Side chain substitutions in a minibinder for a Cerasicoccus HPt domain

The target, an HPt domain-containing protein from Cerasicoccus: MPDSDEFASPRCVQILDENYLQHWEASVGSAMMPHFIDELMNTFEHSYAEQVVKIDLACQQENTEVLISLVHYVKGSLGNLGLARAAAYARQAETELRIGKFQRFSVFSAKLDYHKTQGLKALKARYD

The starting minibinder, 63 residues long: MSLFLSFLLILKRYIRRAVRAGRIDPESKRFLKKAFRNYRRESTDPDDIEVIDEILEILDDDD

In silico complex, binder last:
Amino acid sequence: MPDSDEFASPRCVQILDENYLQHWEASVGSAMMPHFIDELMNTFEHSYAEQVVKIDLACQQENTEVLISLVHYVKGSLGNLGLARAAAYARQAETELRIGKFQRFSVFSAKLDYHKTQGLKALKARYD
Amino acid sequence: MSLFLSFLLILKRYIRRAVRAGRIDPESKRFLKKAFRNYRRESTDPDDIEVIDEILEILDDDD
């Protein structure tokens, strides 16, 4: 039951990290921003299916140590895309796993996929 | 190659391009350095850390 200020609820986090994306746009230029985002999204989609299969298997096995490693990695990738809410959900899970409080093995991969999909949809709508 | 490493390589390419074009204002450079220092602090994969350090070097070497 995470409601600590140290583990901000994903529902309280914006879907996109607007400040992060705005600094990237300022750096790459508005004309290049859609291409930059498309390249990141294509790279993400290419490898995410394999990662989610591994996450789902680790959840079925309740393999905390493997799940920590997988979730940590996906969290970074979601952050690189500016998917703040999805990254916050992954961060919440990583924290719970590391402190021995994670119990959401049966729903985690589906909920992660929901937040990832919501984020990618928002990102596409922003820069399409 | 892992997904995160693939992202870092894309980010490095765009940062290098932006620095060479003189596009990164000081505020954005400061923000990006902070973001990559954060990524470095949370990383455990030496390949990821190596690319993060290269990115930080590009941002620091902007003379």
């Amino acid at each position: 039951m995470p409601d600590s200020d140290e583990f901000a609820s994903p529902r309280c986090v914006q879907i996109l990290d607007e400040n992060y994306l705005q600094h990237w746009e300022a750096s790459v230029g508005s004309a290049m921003m859609p291409h930059f985002i498309d390249e990141l999204m294509n790279t993400f989609e290419h490898s995410y299916a394999e990662q989610v299969v591994k996450i789902d298997l680790a959840c079925q096995q309740e393999n905390t140590e493997v799940l920590i490693s997988l979730v940590h990695y996906v969290k970074g990738s979601l952050g690189n895309l500016g998917l703040a809410r999805a990254a916050a959900y992954a961060r919440q899970a990583e924290t719970e796993l590391r402190i021995g409080k994670f119990q959401r093995f049966s729903v985690f991969s589906a909920k992660l996929d929901y937040h990832k999909t919501q984020g990618l949809k928002a990102l596409k709508a922003r820069y399409d | 190659m892992s997904l995160f490493l693939s992202f870092l390589l894309i980010l490095k390419r765009y940062i290098r391009r932006a620095v060479r074009a003189g596009r990164i204002d000081p505020e954005s450079k400061r923000f990006l350095k902070k973001a990559f220092r954060n990524y470095r602090r949370e990383s455990t994969d030496p390949d990821d850390i190596e690319v993060i350090d290269e990115i930080l070097e590009i941002l620091d070497d902007d003379d």

The site was mostly helical. The binder's first helix lay against a largely hydrophobic surface that included target W24, F36, L40, F44 and L81, with Y73, S77 and N80 alongside. Its second helix ran past target N19, Y20 and H23 toward H72 and K75.

All structures and changes in binding described here were computed, not measured. Each candidate was built on and compared with the reference, the best design up to that point.

1. F4L/F31Y outperformed the starting design in silico and became the reference. In the first helix, binder L4 kept the phenylalanine's packing on target Y73 and G76 but no longer reached N80. In the second, binder Y31 covered target N19, Y20 and H23 as before. Its hydroxyl may suit that fairly polar patch, though neither substitution could be credited alone.

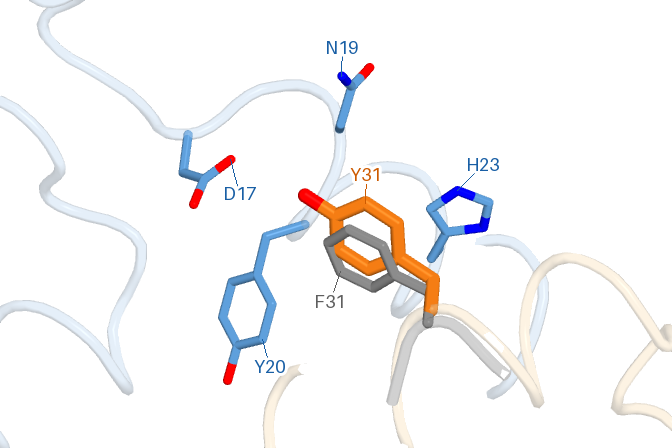
Binder F31Y beside target D17, N19, Y20 and H23, with the old side chain gray, the new one orange and the target's residues blue. Each close-up shows one of several predicted models, with close polar atoms joined by dashes; some don't hold up in repeat predictions, and the text doesn't count them.

2. With L3W/Y31A, predicted affinity decreased, and the reference stood. The bulky tryptophan kept target S47 but exchanged F44 and S77 for Y48, Q51, Y73 and V74. Binder A31 reached only target H23, abandoning N19 and Y20. The displaced packing, the missing ring or both could have been responsible.

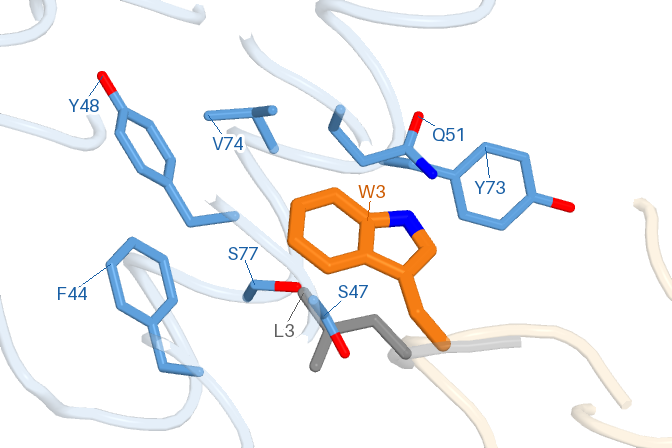
Binder L3W with target F44, S47, Y48, Q51, Y73, V74 and S77.

3. F7L/A35V was superior by the score and was carried forward. Binder L7 retained target L40, F44, S77, N80 and L81 and added T43, suggesting that a branched side chain fitted this groove well. Binder V35 packed on target Y20, which alanine had only grazed. Nearby, binder Y31 gained a hydrogen bond to the backbone of target Y20, while binder Y39 traded its bond with target Y20 for one to the G79 backbone.

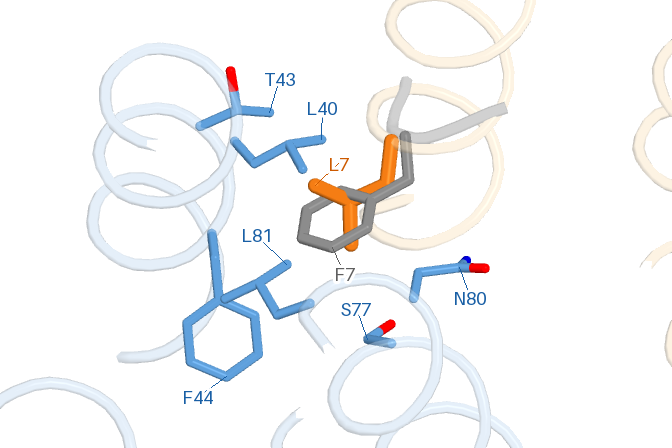
Binder F7L among target L40, T43, F44, S77, N80 and L81.

4. L4I/E42D scored level with the reference and was not kept. Isoleucine preserved the packing on target Y73 and G76 and added S77. At the end of the second helix, the shorter binder D42 lost the salt bridge to target K75 but kept the backbone hydrogen bond to H72.

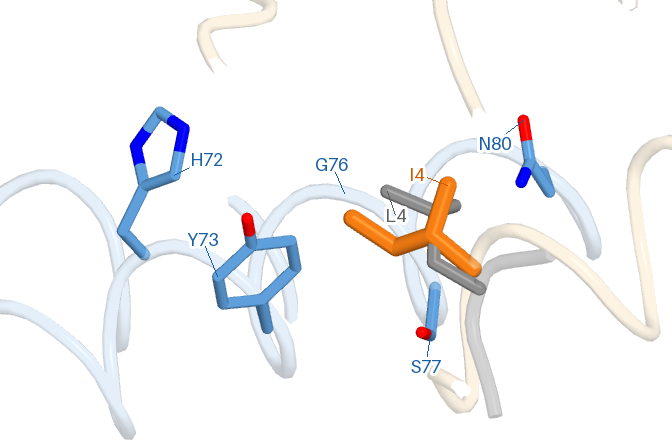
Binder L4I near target H72, Y73, G76, S77 and N80.

5. L4S/L7S/R17V was computed to be strongly unfavorable and was discarded. The binder could no longer be placed reliably, so its new contacts were unknown. Both leucines had packed against the target, whereas binder R17 had only brushed target M32. Putting polar serines against a largely nonpolar surface was a plausible cause, but R17V may also have contributed.

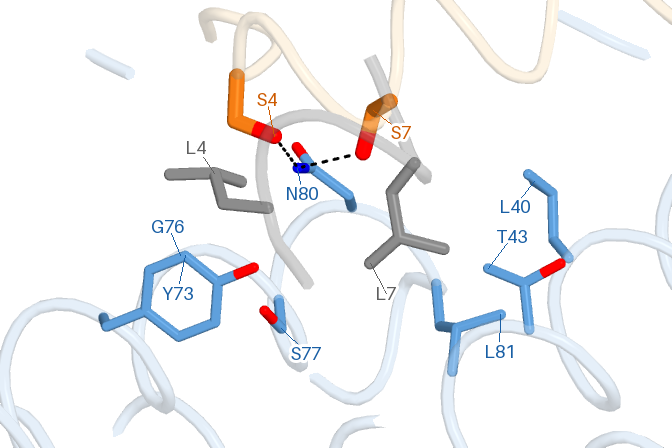
Binder L7S and L4S with target L40, T43, Y73, G76, S77, N80 and L81.

6. I15N/A18L/Y31M scored far below the reference, which stayed in place. Polar binder N15 nearly lost touch with target W24, while the larger L18 pushed in against target W24, S27 and V28. Binder Y14 shifted from target V28 and M32 to W24, perhaps through crowding. Binder M31 kept target Y20 and H23 but lost N19 and the hydrogen bond to the Y20 backbone. The decline could not be assigned to any one change.

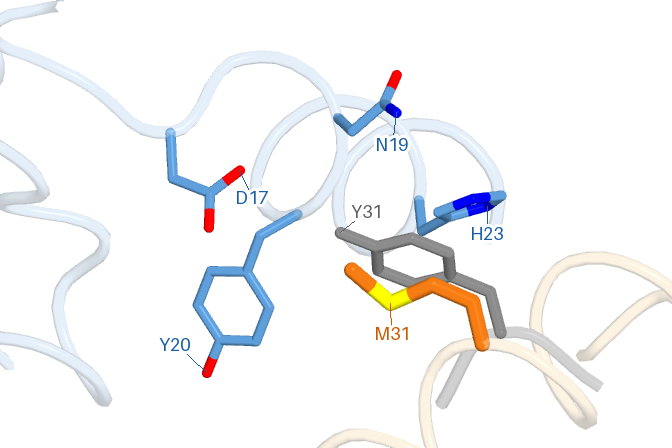
Binder Y31M facing target D17, N19, Y20 and H23.

7. L8M/E42S left predicted affinity about the same and was set aside. Methionine, like leucine, scarcely met target N80. Binder S42 kept the backbone hydrogen bond to target H72 without the salt bridge to K75. As in candidate 4, that charge pair appeared dispensable.

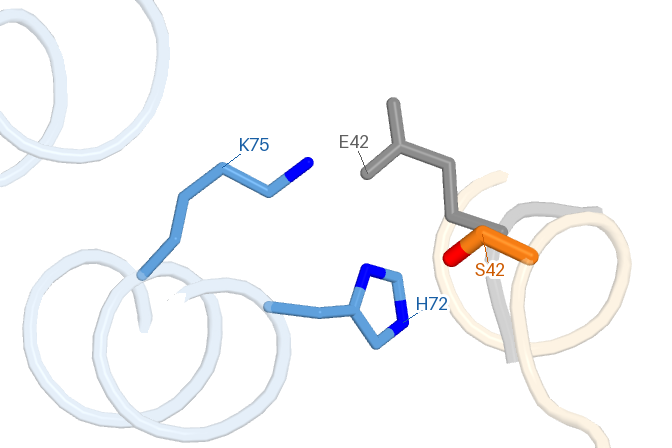
Binder E42S next to target H72 and K75.

8. Y39H/D45T was neither superior nor inferior by the score, so the reference held. Binder H39 still packed on and hydrogen bonded to target N80, but missed the G79 backbone. In the loop beyond the second helix, binder T45 gave up the aspartate's hydrogen bond to target Y73. Neither lost bond seemed essential.

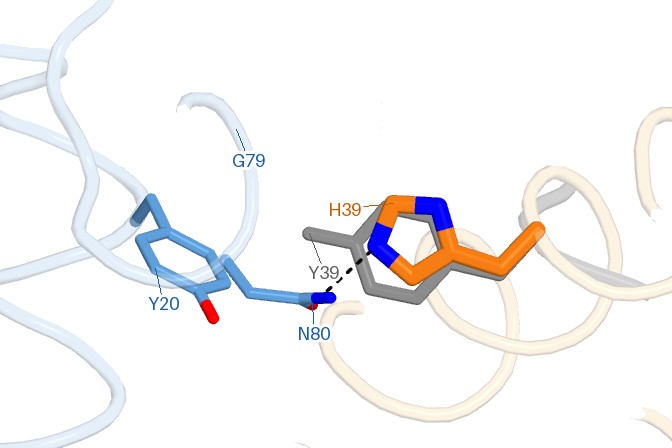
Binder Y39H with target Y20, G79 and N80.

9. Y31K/D45Y underperformed in silico and was dropped. Binder K31 packed only on target H23, losing N19, Y20 and the backbone hydrogen bond. Binder Y45 replaced the hydrogen bond to target Y73 with packing and bonded to S69. Every candidate that removed the ring at binder position 31 had scored lower, hinting that its broad face mattered, although each carried other substitutions.

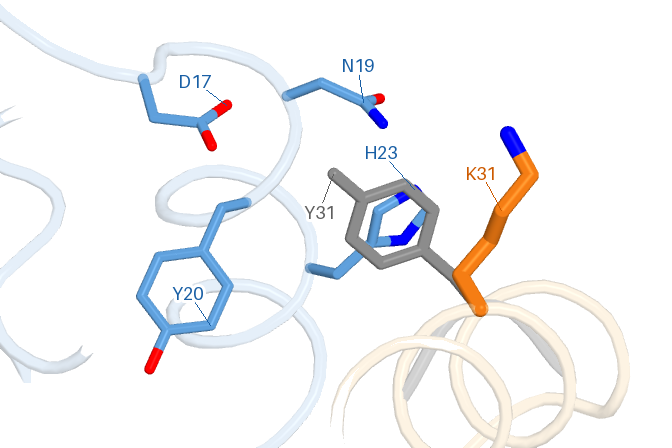
Binder Y31K beside target D17, N19, Y20 and H23.

10. L4A/L7A scored about even with the reference and was not adopted. Binder A4 lost target G76 but packed on Y73 and made a backbone hydrogen bond to it. Binder A7 kept only glancing contact with target L40, T43 and N80. The contacts did not explain why so much packing could go without a penalty. The result did suggest that candidate 5 had suffered from serine's polarity or from R17V, more than from smaller side chains.

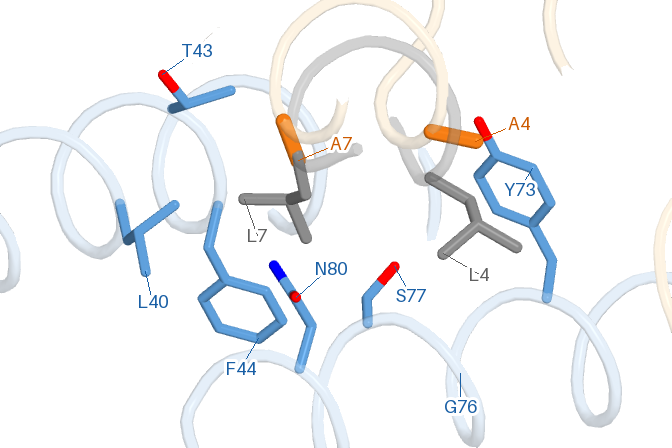
Binder L7A and L4A with target L40, T43, F44, Y73, G76, S77 and N80.

11. I15L/L32F/E42P was computed to be neutral, leaving the reference unchanged. Leucine took over the packing on target W24, and binder F32 spanned both H23 and W24. That gain may have been offset as binder S28, V35 and F36 lost packing on target H23, Y20 and W24, respectively. Binder P42 rested on target H72 without the former hydrogen bond or the salt bridge to K75.

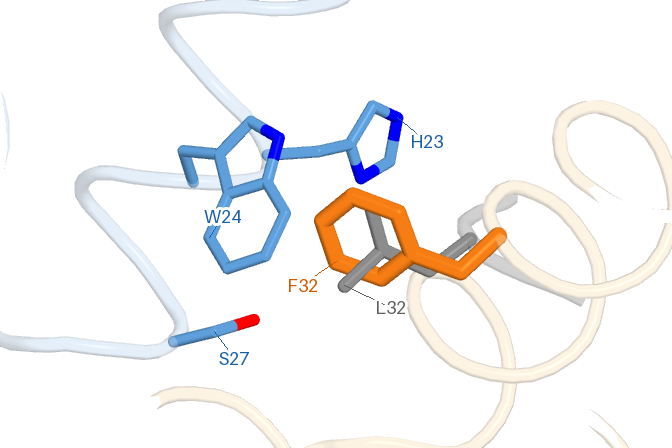
Binder L32F against target H23, W24 and S27.

12. For I15L/Y39F, predicted affinity hardly moved, and the pair was not retained. Binder L15 again packed on target W24. Lacking a hydroxyl, binder F39 lost the hydrogen bonds to target G79 and N80 but packed on both, so a ring alone seemed sufficient. Binder Y31 also lost its bond to the target Y20 backbone, with no evident net cost.

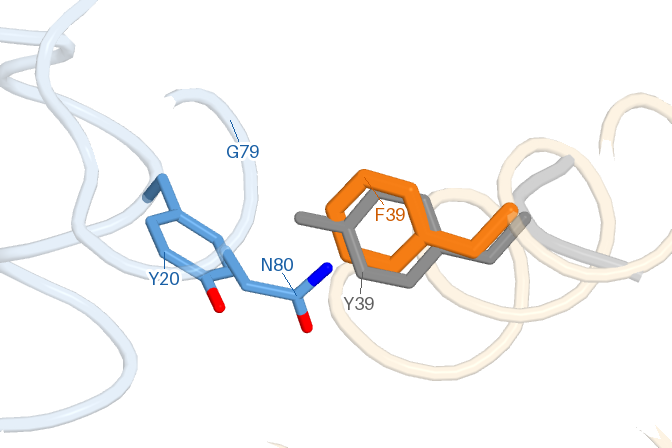
Binder Y39F near target Y20, G79 and N80.

13. L8Y/L32F/E50A scored above the reference and replaced it. Binder Y8 packed on target N80, which leucine had hardly reached. Binder F32 again added target H23 to W24, and binder V35 and F36 again lost their packing. Binder position 50, in the third helix, made no lasting target contact either way. Since L32F had appeared in a neutral candidate, the tyrosine's reach was a tempting explanation, but it was never tested alone.

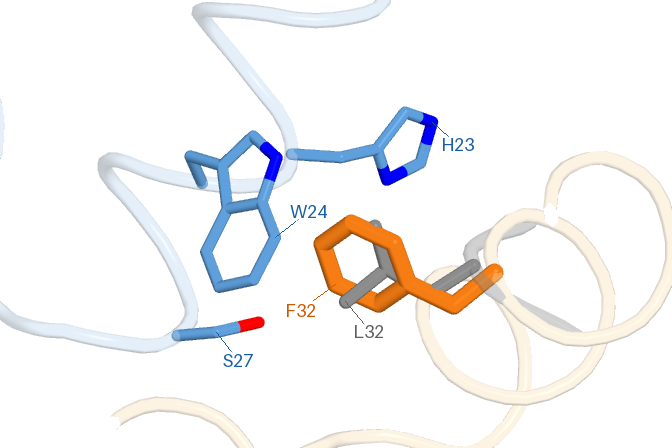
Binder L32F with target H23, W24 and S27.

14. M1D/L3M matched the new reference in silico and was not taken up. Neither residue at binder position 1 engaged the target steadily. Binder M3 reproduced leucine's packing on target F44, S47 and S77, as might be expected of a flexible hydrophobic side chain of similar size.

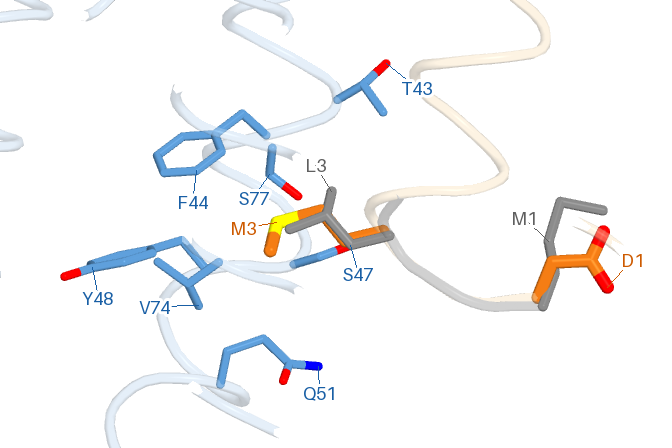
Binder L3M and M1D, shown with target T43, F44, S47, Y48, Q51, V74 and S77.

15. L11S/T44E made no clear difference to predicted affinity, and the reference remained. Binder S11 kept target W24 but lost F36, L40 and N80, while binder E44 lost the threonine's faint contact with target Y73. New backbone hydrogen bonds from binder L3 and L4 to target Y73 may have compensated, but the contacts did not fully explain this tolerance.

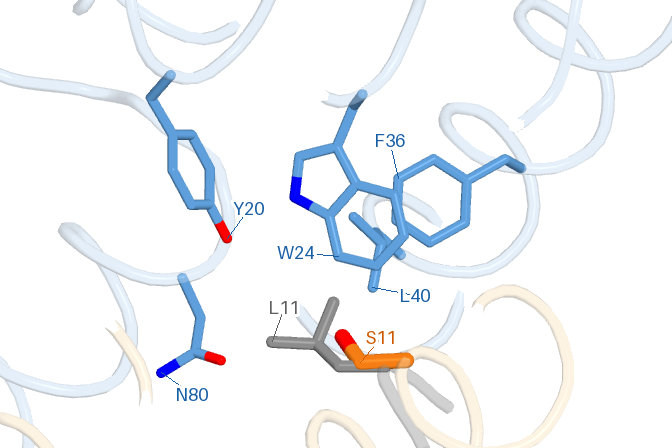
Binder L11S among target Y20, W24, F36, L40 and N80.

16. M1D/L3M/Y39F scored on a par with the reference and was not kept. Binder D1 stayed clear of the target, while M3 held target F44, S47 and S77 and added packing and a backbone hydrogen bond to Y73. Binder F39 exchanged the hydrogen bond to target G79 for packing on Y20. Set beside candidate 14, this again suggested that the hydroxyl was optional.

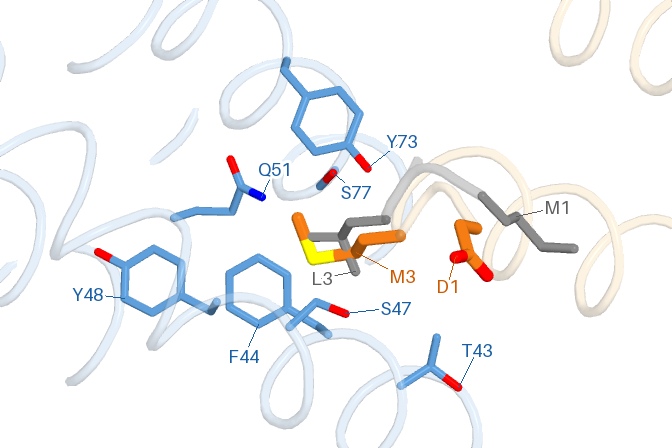
Binder L3M and M1D, shown with target T43, F44, S47, Y48, Q51, Y73 and S77.

The best design overall was candidate 13, which carried F4L/F7L/L8Y/F31Y/L32F/A35V/E50A. It scored far above the start, and its interface was modelled with confidence.

Its sequence: MSLLLSLYLILKRYIRRAVRAGRIDPESKRYFKKVFRNYRRESTDPDDIAVIDEILEILDDDD

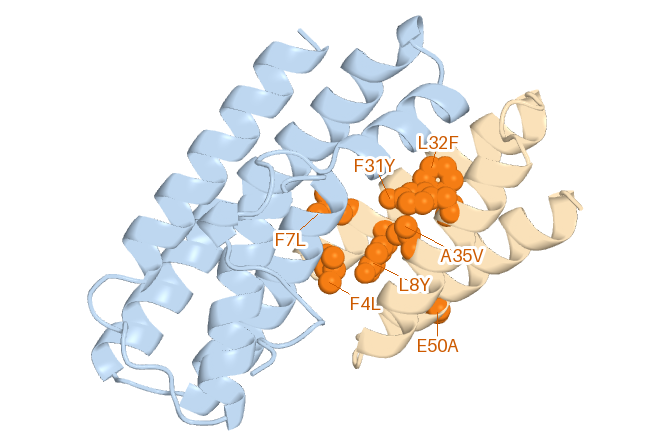
The final complex, with the target pale blue, the binder pale orange and the side chains that differ from the start as orange spheres.

For this target, the predictions favored a mostly nonpolar first helix. That meant leucine or methionine at binder position 3 against target F44, aliphatic residues at 4 and 7 along target Y73 and the L40/L81 groove, and isoleucine or leucine at 15 on target W24. They also favored aromatics at the margins: binder Y31 over target N19, Y20 and H23, and, more tentatively, Y8 on N80 and F32 on H23 and W24. Binder I10, R13 and Y14 met the target around E39 but were never varied.

Binder position 39 accepted several rings, 42 did not need its charge, and even alanines at 4 and 7 or serine at 11 were tolerated. The predictions argued against removing the ring at 31, and against tryptophan at 3, serines at 4 and 7 with valine at 17, and asparagine at 15 with leucine at 18. Each of those warnings came from combined substitutions, so the individual culprits remained uncertain.